Mutating a minibinder against transaldolase

A methionine on a loop of the target, transaldolase from Desulfovibrionaceae, lay against four side chains from the first helix of a 74-residue minibinder. Every structure and outcome here is a computed view of that interface, not a lab measurement.

Target sequence: MQIFLEPMTIYEVSDALNYKLIDGVNLCSDLGDHDQSSFDETIIKIAKMINGPVFVSITGSTADEMLESARKTLKLGPNVVLKVKANLEGLKTLKTLSEQNINANMTSIENPVQAAMAVRANAKFVTISNKKTNTAECGRFELIKSTSQIFQTVDNKQHKTQIVVSGFESGLTGNNKVTEAIMAGADAISVSYDLLIRLAQNQ

Starting binder: SSSLTPEERRELSDYIRRFLKRWRRGSEDPDGPIKMSEADIEALHDVVRRIFPQFRNLPLEEFKRIYNRVKREL

Predicted structure:
Amino acid sequence: MQIFLEPMTIYEVSDALNYKLIDGVNLCSDLGDHDQSSFDETIIKIAKMINGPVFVSITGSTADEMLESARKTLKLGPNVVLKVKANLEGLKTLKTLSEQNINANMTSIENPVQAAMAVRANAKFVTISNKKTNTAECGRFELIKSTSQIFQTVDNKQHKTQIVVSGFESGLTGNNKVTEAIMAGADAISVSYDLLIRLAQNQ
Amino acid sequence: SSSLTPEERRELSDYIRRFLKRWRRGSEDPDGPIKMSEADIEALHDVVRRIFPQFRNLPLEEFKRIYNRVKREL
Repeated sequence: MQIFLEPMTIYEVSDALNYKLIDGVNLCSDLGDHDQSSFDETIIKIAKMINGPVFVSITGSTADEMLESARKTLKLGPNVVLKVKANLEGLKTLKTLSEQNINANMTSIENPVQAAMAVRANAKFVTISNKKTNTAECGRFELIKSTSQIFQTVDNKQHKTQIVVSGFESGLTGNNKVTEAIMAGADAISVSYDLLIRLAQNQ
Repeated sequence: SSSLTPEERRELSDYIRRFLKRWRRGSEDPDGPIKMSEADIEALHDVVRRIFPQFRNLPLEEFKRIYNRVKREL
């Protein structure tokens, strides 16, 4: 079981590393950086601080645009792992990155077949949000469980793709449903600092 | 009077603002008012004191004043 931090500041990364609580960092767009250059500098700093993956979203509407974004983003650190959206252009991008032996995390998975396609394209990670969508017929835990079961039958042949669950509710007090995600088959959780500390302190 | 420099007040306000936006987005009613209990606000104060060296000794009352000002701005 791996634990990834979704930080809001670099101080949160430093503190989590000091307590050896995390295996990687999942960067969201809201670290408070006011432009791309400032965000790139933050990525570089974080990538030097940790020996695990640093997940960074790429941009673009087409695979060509996504691949250009990927080239720029990979320069920011050897442990940067690209987050690629689960759509047709993203799957095309993922396949190209895999052919170059570049690790990727396919995000915004809405059904288990999308996750299976990511495995067949040799994704290192897939990310399932714990937040429900308006069109979901089943709970997010059923999506996690179904994806885990399908992964037992899909042959990647190169490596086992890891299921990352993100999108847990903020909660300084109260139920966060992390245990249910793990029991459903998550290989890793992606959590905010406030949630991470609450889980560690059992308070 | 405040024990924080203008730069420290800005830094703390920015962190609280980003936290509250994420809190609201992750709530059951993301378009509604921000609902944090007194216990949640005190827990946030503890987080701030833990992660920011410059706020290690920040009194709860001063934190709450800044918190309430930021909350009103949202």

That methionine was target M8, surrounded by binder Y15, R18, F19 and R22. Binder helix 2 and the following loop covered target Y193, D15 and Y11. Each step mutated the template, meaning the best binder so far.

Step 1 combined R22Y in helix 1 with A43P in helix 2, and this form was predicted to grip the target far less tightly. R22 had lain against target M8 and S192 and formed a salt bridge with D194, while A43 had touched target L172. The mutant could not be placed reliably. Proline often disrupts helices, but this pair alone could not show which mutation mattered.

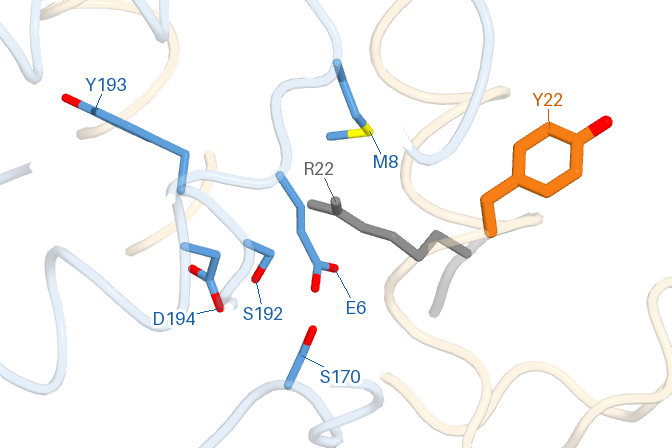
R22Y near target M8, S192 and D194, with the old side chain gray, the new one orange and target residues blue. Throughout, dashed lines are the polar contacts of just the one model drawn; some don't hold up in repeat predictions, and the text doesn't count them.

Step 2 was F52M, which in silico lowered affinity sharply. Loop residue F52 had rested on target Y11, and no dependable binding mode emerged with methionine. That one contact does not explain so large a loss.

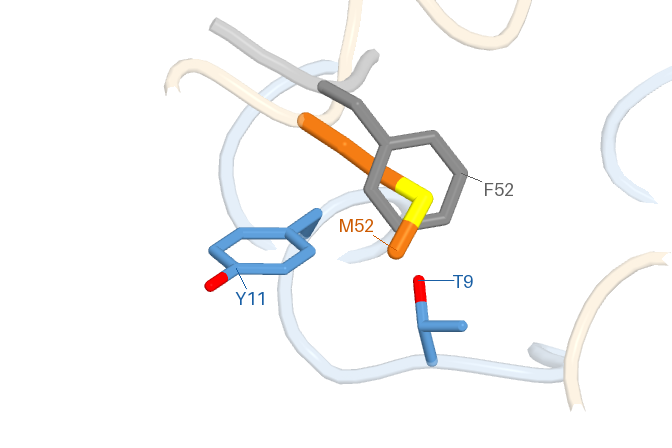
F52M beside target T9 and Y11.

Step 3 paired Y15F with R22M, and the predicted effect on binding was a large reduction. Y15 had touched target M8 and T9 and hydrogen-bonded to E12. The mutations removed both its hydroxyl and the charge that paired with target D194, so either could account for the binder's now uncertain placement.

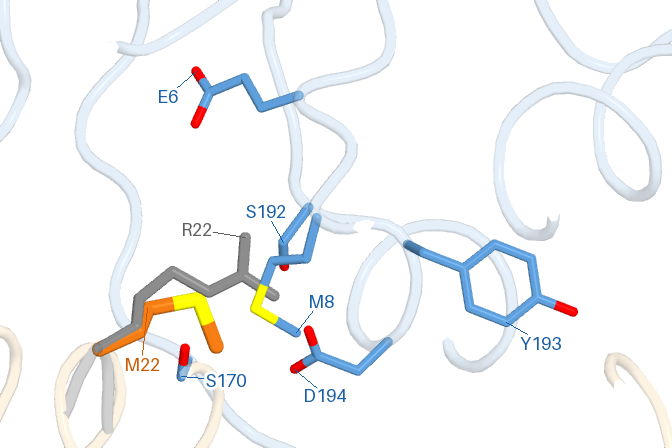
R22M laid onto the template's pose, near target M8, S192 and D194.

Step 4 tried R22Y alone, and this form was predicted to grip more tightly. Tyrosine gave up the salt bridge but stayed against target M8 and S192, adding hydrogen bonds to E6 and the S192 backbone. A ring with a polar tip seems to suit this partly greasy, partly polar spot. Binder K21 also reached target L31, and binder F52 reached target T9. R22Y entered the template, and the result pointed to proline as the problem in step 1.

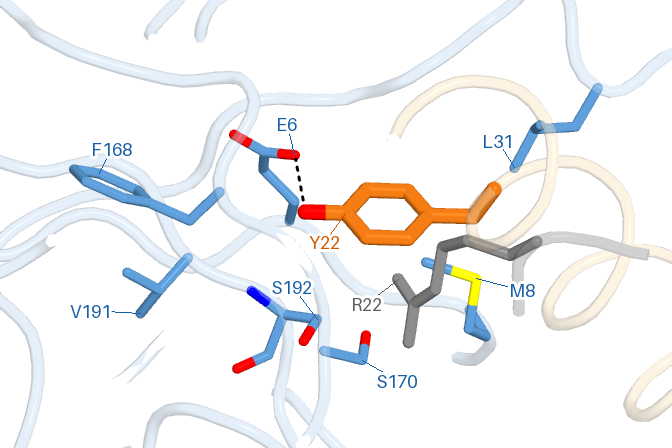
R22Y among target E6, M8 and S192.

Step 5 combined A43V and F52A, which were computed to lower affinity greatly. A43 had no consistent contact in this template, and valine only grazed target R198. F52 had covered target T9 and Y11, whereas alanine hardly reached Y11, and binder K21 left target L31. Reduced packing is a plausible cause, though neither mutation was tested alone.

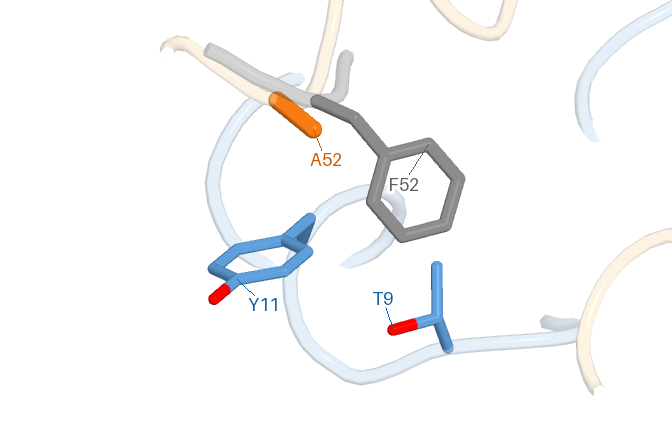
F52A beside target T9 and Y11.

Step 6 was I51R, and its modelled effect was a steep drop in binding. I51, on helix 2, had nestled among target Y11, E12 and Y193, and the mutant had no trustworthy pose. A long, charged side chain probably fits poorly between those two rings.

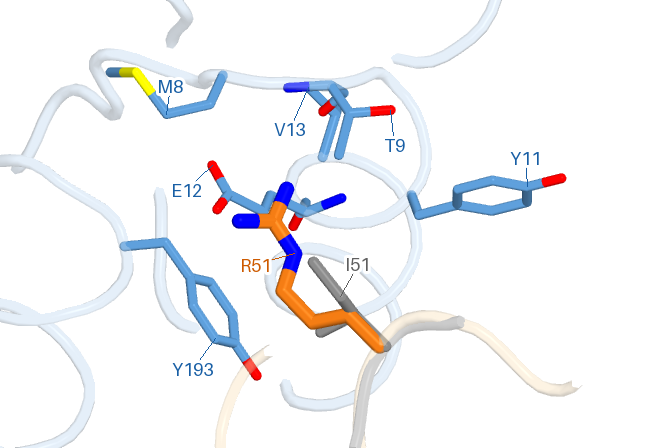
I51R laid onto the template's pose, near target Y11, E12 and Y193.

Step 7 made Y22S and G26Y in helix 1, giving a form expected to hold the target much more loosely. Serine is probably too short to reproduce the contacts of Y22 with target E6, M8 and S192. Tyrosine added bulk where G26 had just brushed target K131 and E169. No clear complex formed in the model, and the two effects could not be separated.

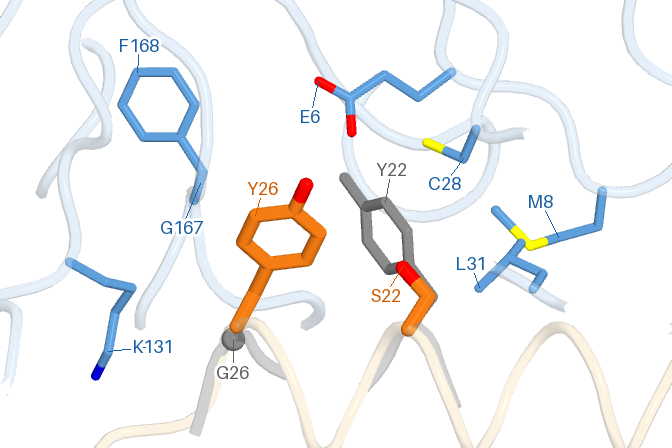
Y22S and G26Y laid onto the template's pose, near target E6, M8 and K131.

Step 8, I51E, cut affinity heavily in silico and left the binder's position unresolved. Glutamate would bring negative charge near target E12 and D15. Since both charges fared badly here, the likelier common cause is the loss of isoleucine's hydrophobic packing against target Y11 and Y193.

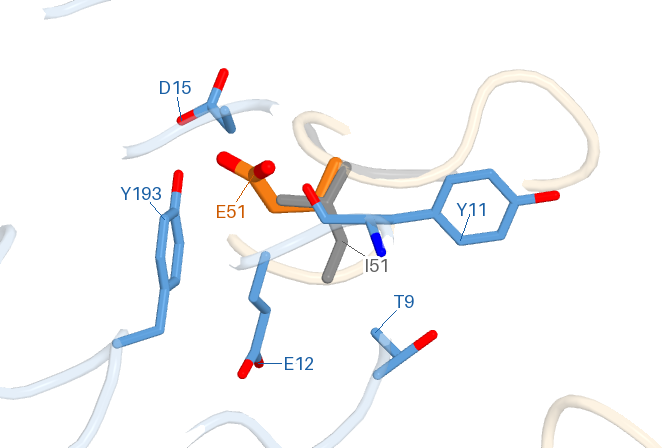
I51E laid onto the template's pose, near target E12, D15 and Y193.

Step 9 was R18I, and the predicted effect was a large reduction in binding. From helix 1, R18 had hydrogen-bonded to the target M8 backbone and leaned on M8 and L31. Isoleucine is shorter, branched and nonpolar, which may be why no convincing pose remained.

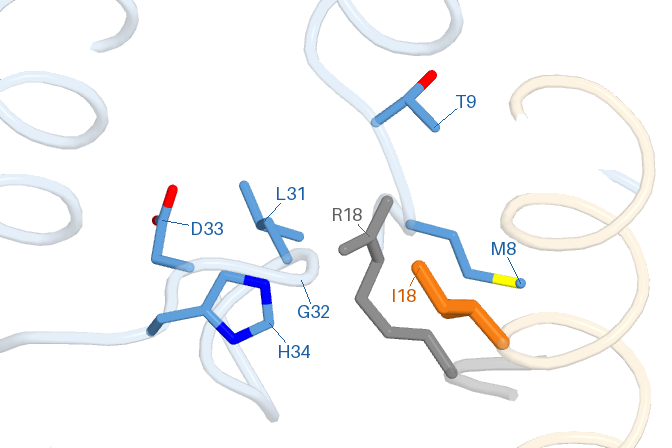
R18I near target M8, L31 and G32.

Step 10 introduced R25E, and this form was predicted to grip far less tightly. R25, on helix 1, had formed a salt bridge with target D30. Glutamate found no lasting partner and the binder adopted a different pose, perhaps because an attraction had become a repulsion.

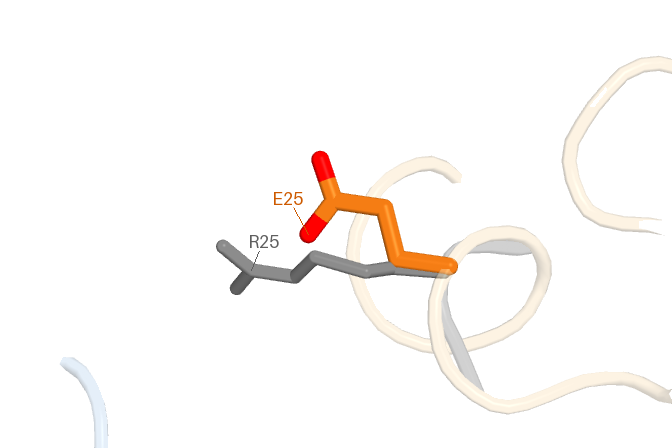
R25E with the old binder laid onto the new pose, and no target residue close enough to draw.

Step 11, R50M, lowered the computed affinity greatly. R50, on helix 2, had paired with target D15 while both touching and hydrogen-bonding to Y193. Methionine can pack but cannot replace those polar interactions, a possible reason that the mutant had no settled placement.

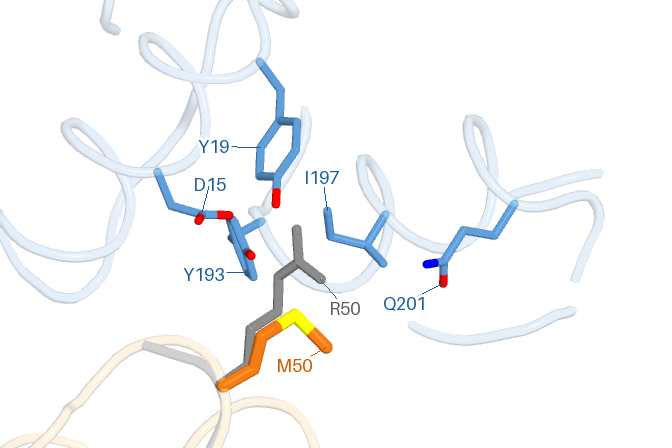
R50M laid onto the template's pose, near target D15 and Y193.

Step 12 was F19L, and its effect was a major loss of predicted binding. F19 had stretched from helix 1 across target M8 and D194, and the leucine version could not be positioned with confidence. Hydrophobicity alone was apparently insufficient without the ring's size or flat shape.

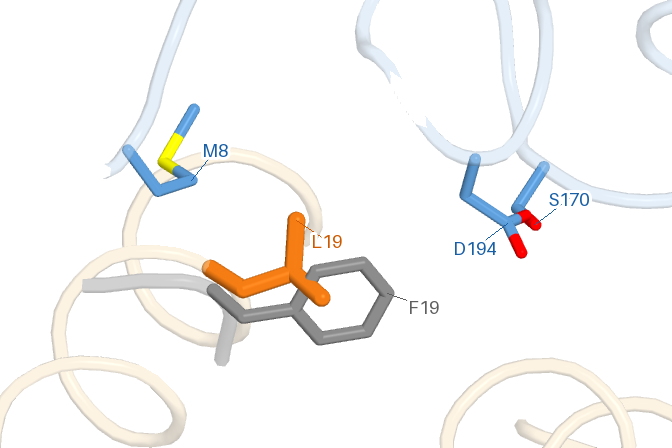
F19L near target M8, S170 and D194.

Step 13 combined G26N and A43L, a form modelled as gripping more tightly. N26 made a backbone-to-backbone hydrogen bond with target S170, and L43 settled against target R198, which valine had only grazed. Binder W23 gained a backbone hydrogen bond to target S170, and binder R50 packed against target D15. Meanwhile binder K21 left target L31 and binder R25 lost its bridge to target D30, so that bridge was dispensable here. Both mutations joined the template, with the credit undivided.

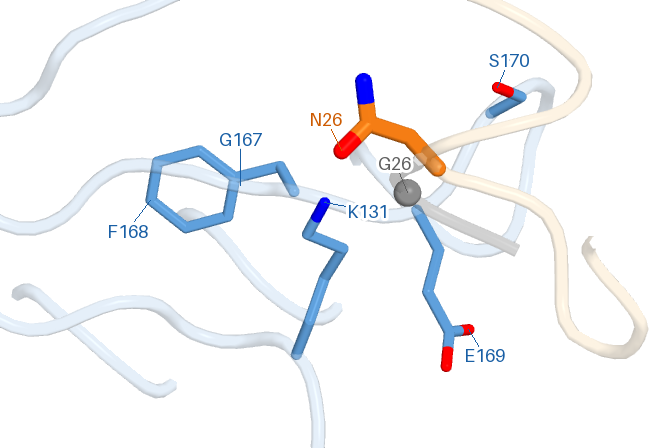
G26N near target K131, E169 and S170.

Step 14 was E11D, which in silico weakened affinity severely. Binder E11, on helix 1, had only skimmed target Y11, yet the mutant had no reliable pose. The contacts do not explain this, although aspartate's lower helix propensity might contribute.

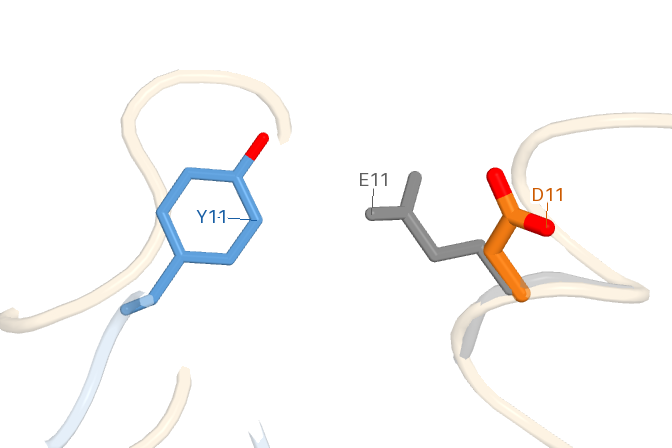
E11D laid onto the template's pose, beside target Y11.

Step 15 tried Y15R, and the computed effect was a large reduction in binding. Tyrosine had covered target M8, T9 and E12 and hydrogen-bonded to E12. Arginine could in principle pair with that glutamate, but no credible complex emerged, suggesting that the ring's fit mattered.

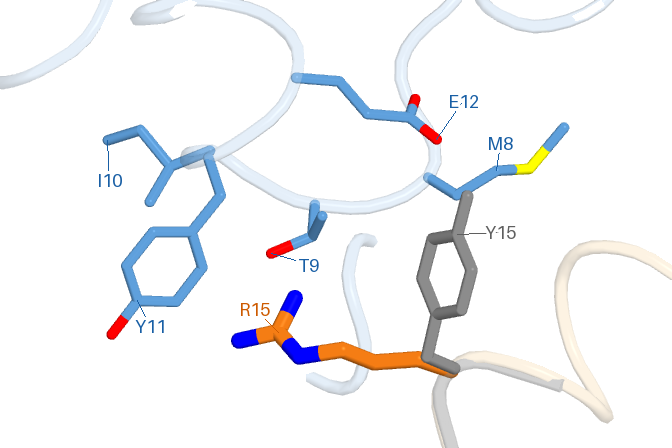
Y15R laid onto the template's pose, near target M8, T9 and E12.

Step 16 made V47N in helix 2, and this form was predicted to hold the target more tightly. Asparagine lay against target Y193, just as valine had. Binder F19 gained packing against target M8, while binder R50 lost its packing against target Y193. A small resettling of the helices is possible, but the contacts offer no clear explanation. V47N was carried forward.

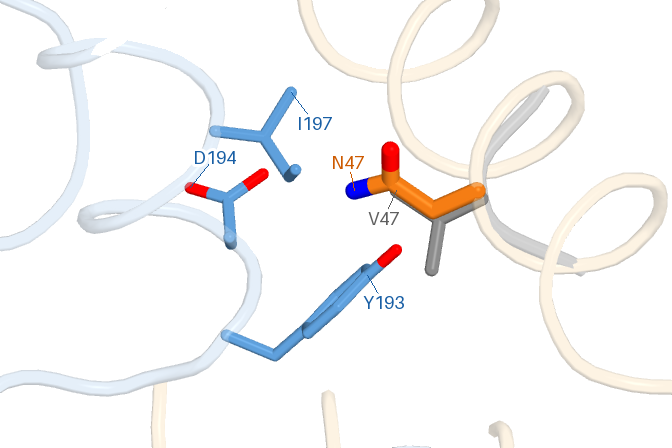
V47N near target Y193, D194 and I197.

Step 17, F52N, left the computed affinity about the same. Asparagine kept the contact with target Y11 but not T9, and binder P53 also came away from Y11. An aromatic ring was therefore not required in this template, although the methionine and alanine variants had fared badly in earlier ones. The template kept F52.

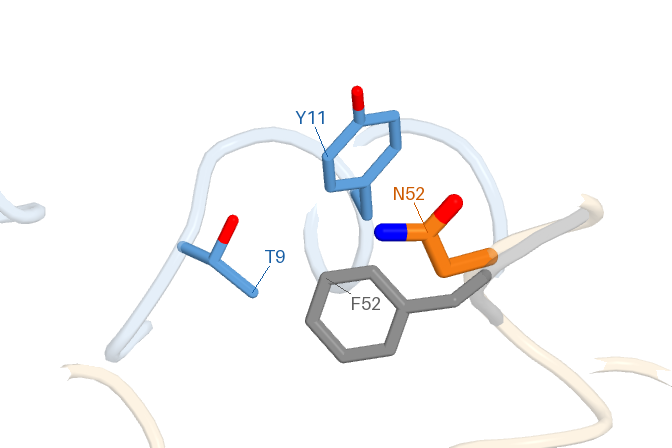
F52N beside target T9 and Y11.

Step 18 was R18K, and its predicted effect on binding was roughly neutral. Arginine had hydrogen-bonded to the target M8 backbone and touched D30, L31 and G32, whereas lysine simply rested on M8. Binder K21 and R25 regained target L31 and D30 respectively, and binder F19 lost target M8. Set beside R18I, this suggests that a long, positive side chain matters more than the particular hydrogen bond. The template kept R18.

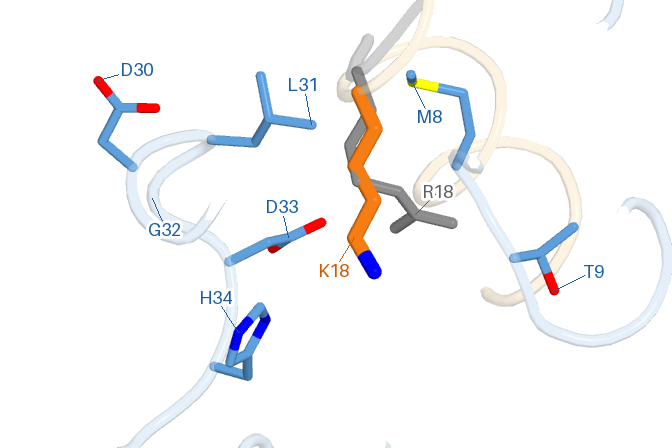
R18K near target M8, D30, L31 and G32.

The best design was the one from step 16, carrying R22Y, G26N, A43L and V47N. It was predicted to bind far better than the start, with a confidently modelled interface.

Final binder: SSSLTPEERRELSDYIRRFLKYWRRNSEDPDGPIKMSEADIELLHDNVRRIFPQFRNLPLEEFKRIYNRVKREL

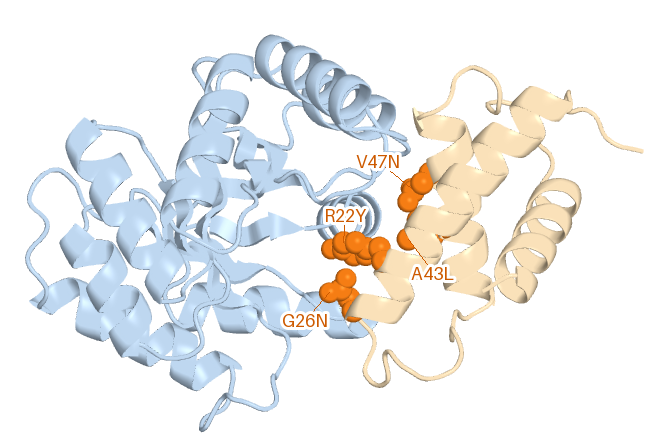
The final complex, with the target pale blue, the binder pale orange and side chains that differ from the start as orange spheres.

For this target, the predictions favored an aromatic cluster around target M8: binder Y15 with its hydroxyl on target E12, binder F19, and binder Y22 with its hydroxyl on target E6. Beside that cluster, binder position 18 accepted arginine or lysine. Binder N26 and L43 were favored as a pair, reaching target S170 and R198. On helix 2, the preference was for asparagine at 47 against target Y193, arginine at 50 near target D15, and hydrophobic isoleucine at 51 between target Y11 and Y193. Binder position 52 took phenylalanine or, in the final template, asparagine.

On the binder, the predictions argued against either charge at 51, glutamate at 25, proline at 43, isoleucine at 18, arginine at 15, and methionine at 50 or 52. Even the mild-looking F19L and E11D were strongly disfavored, so a conservative substitution should not be assumed safe at this interface.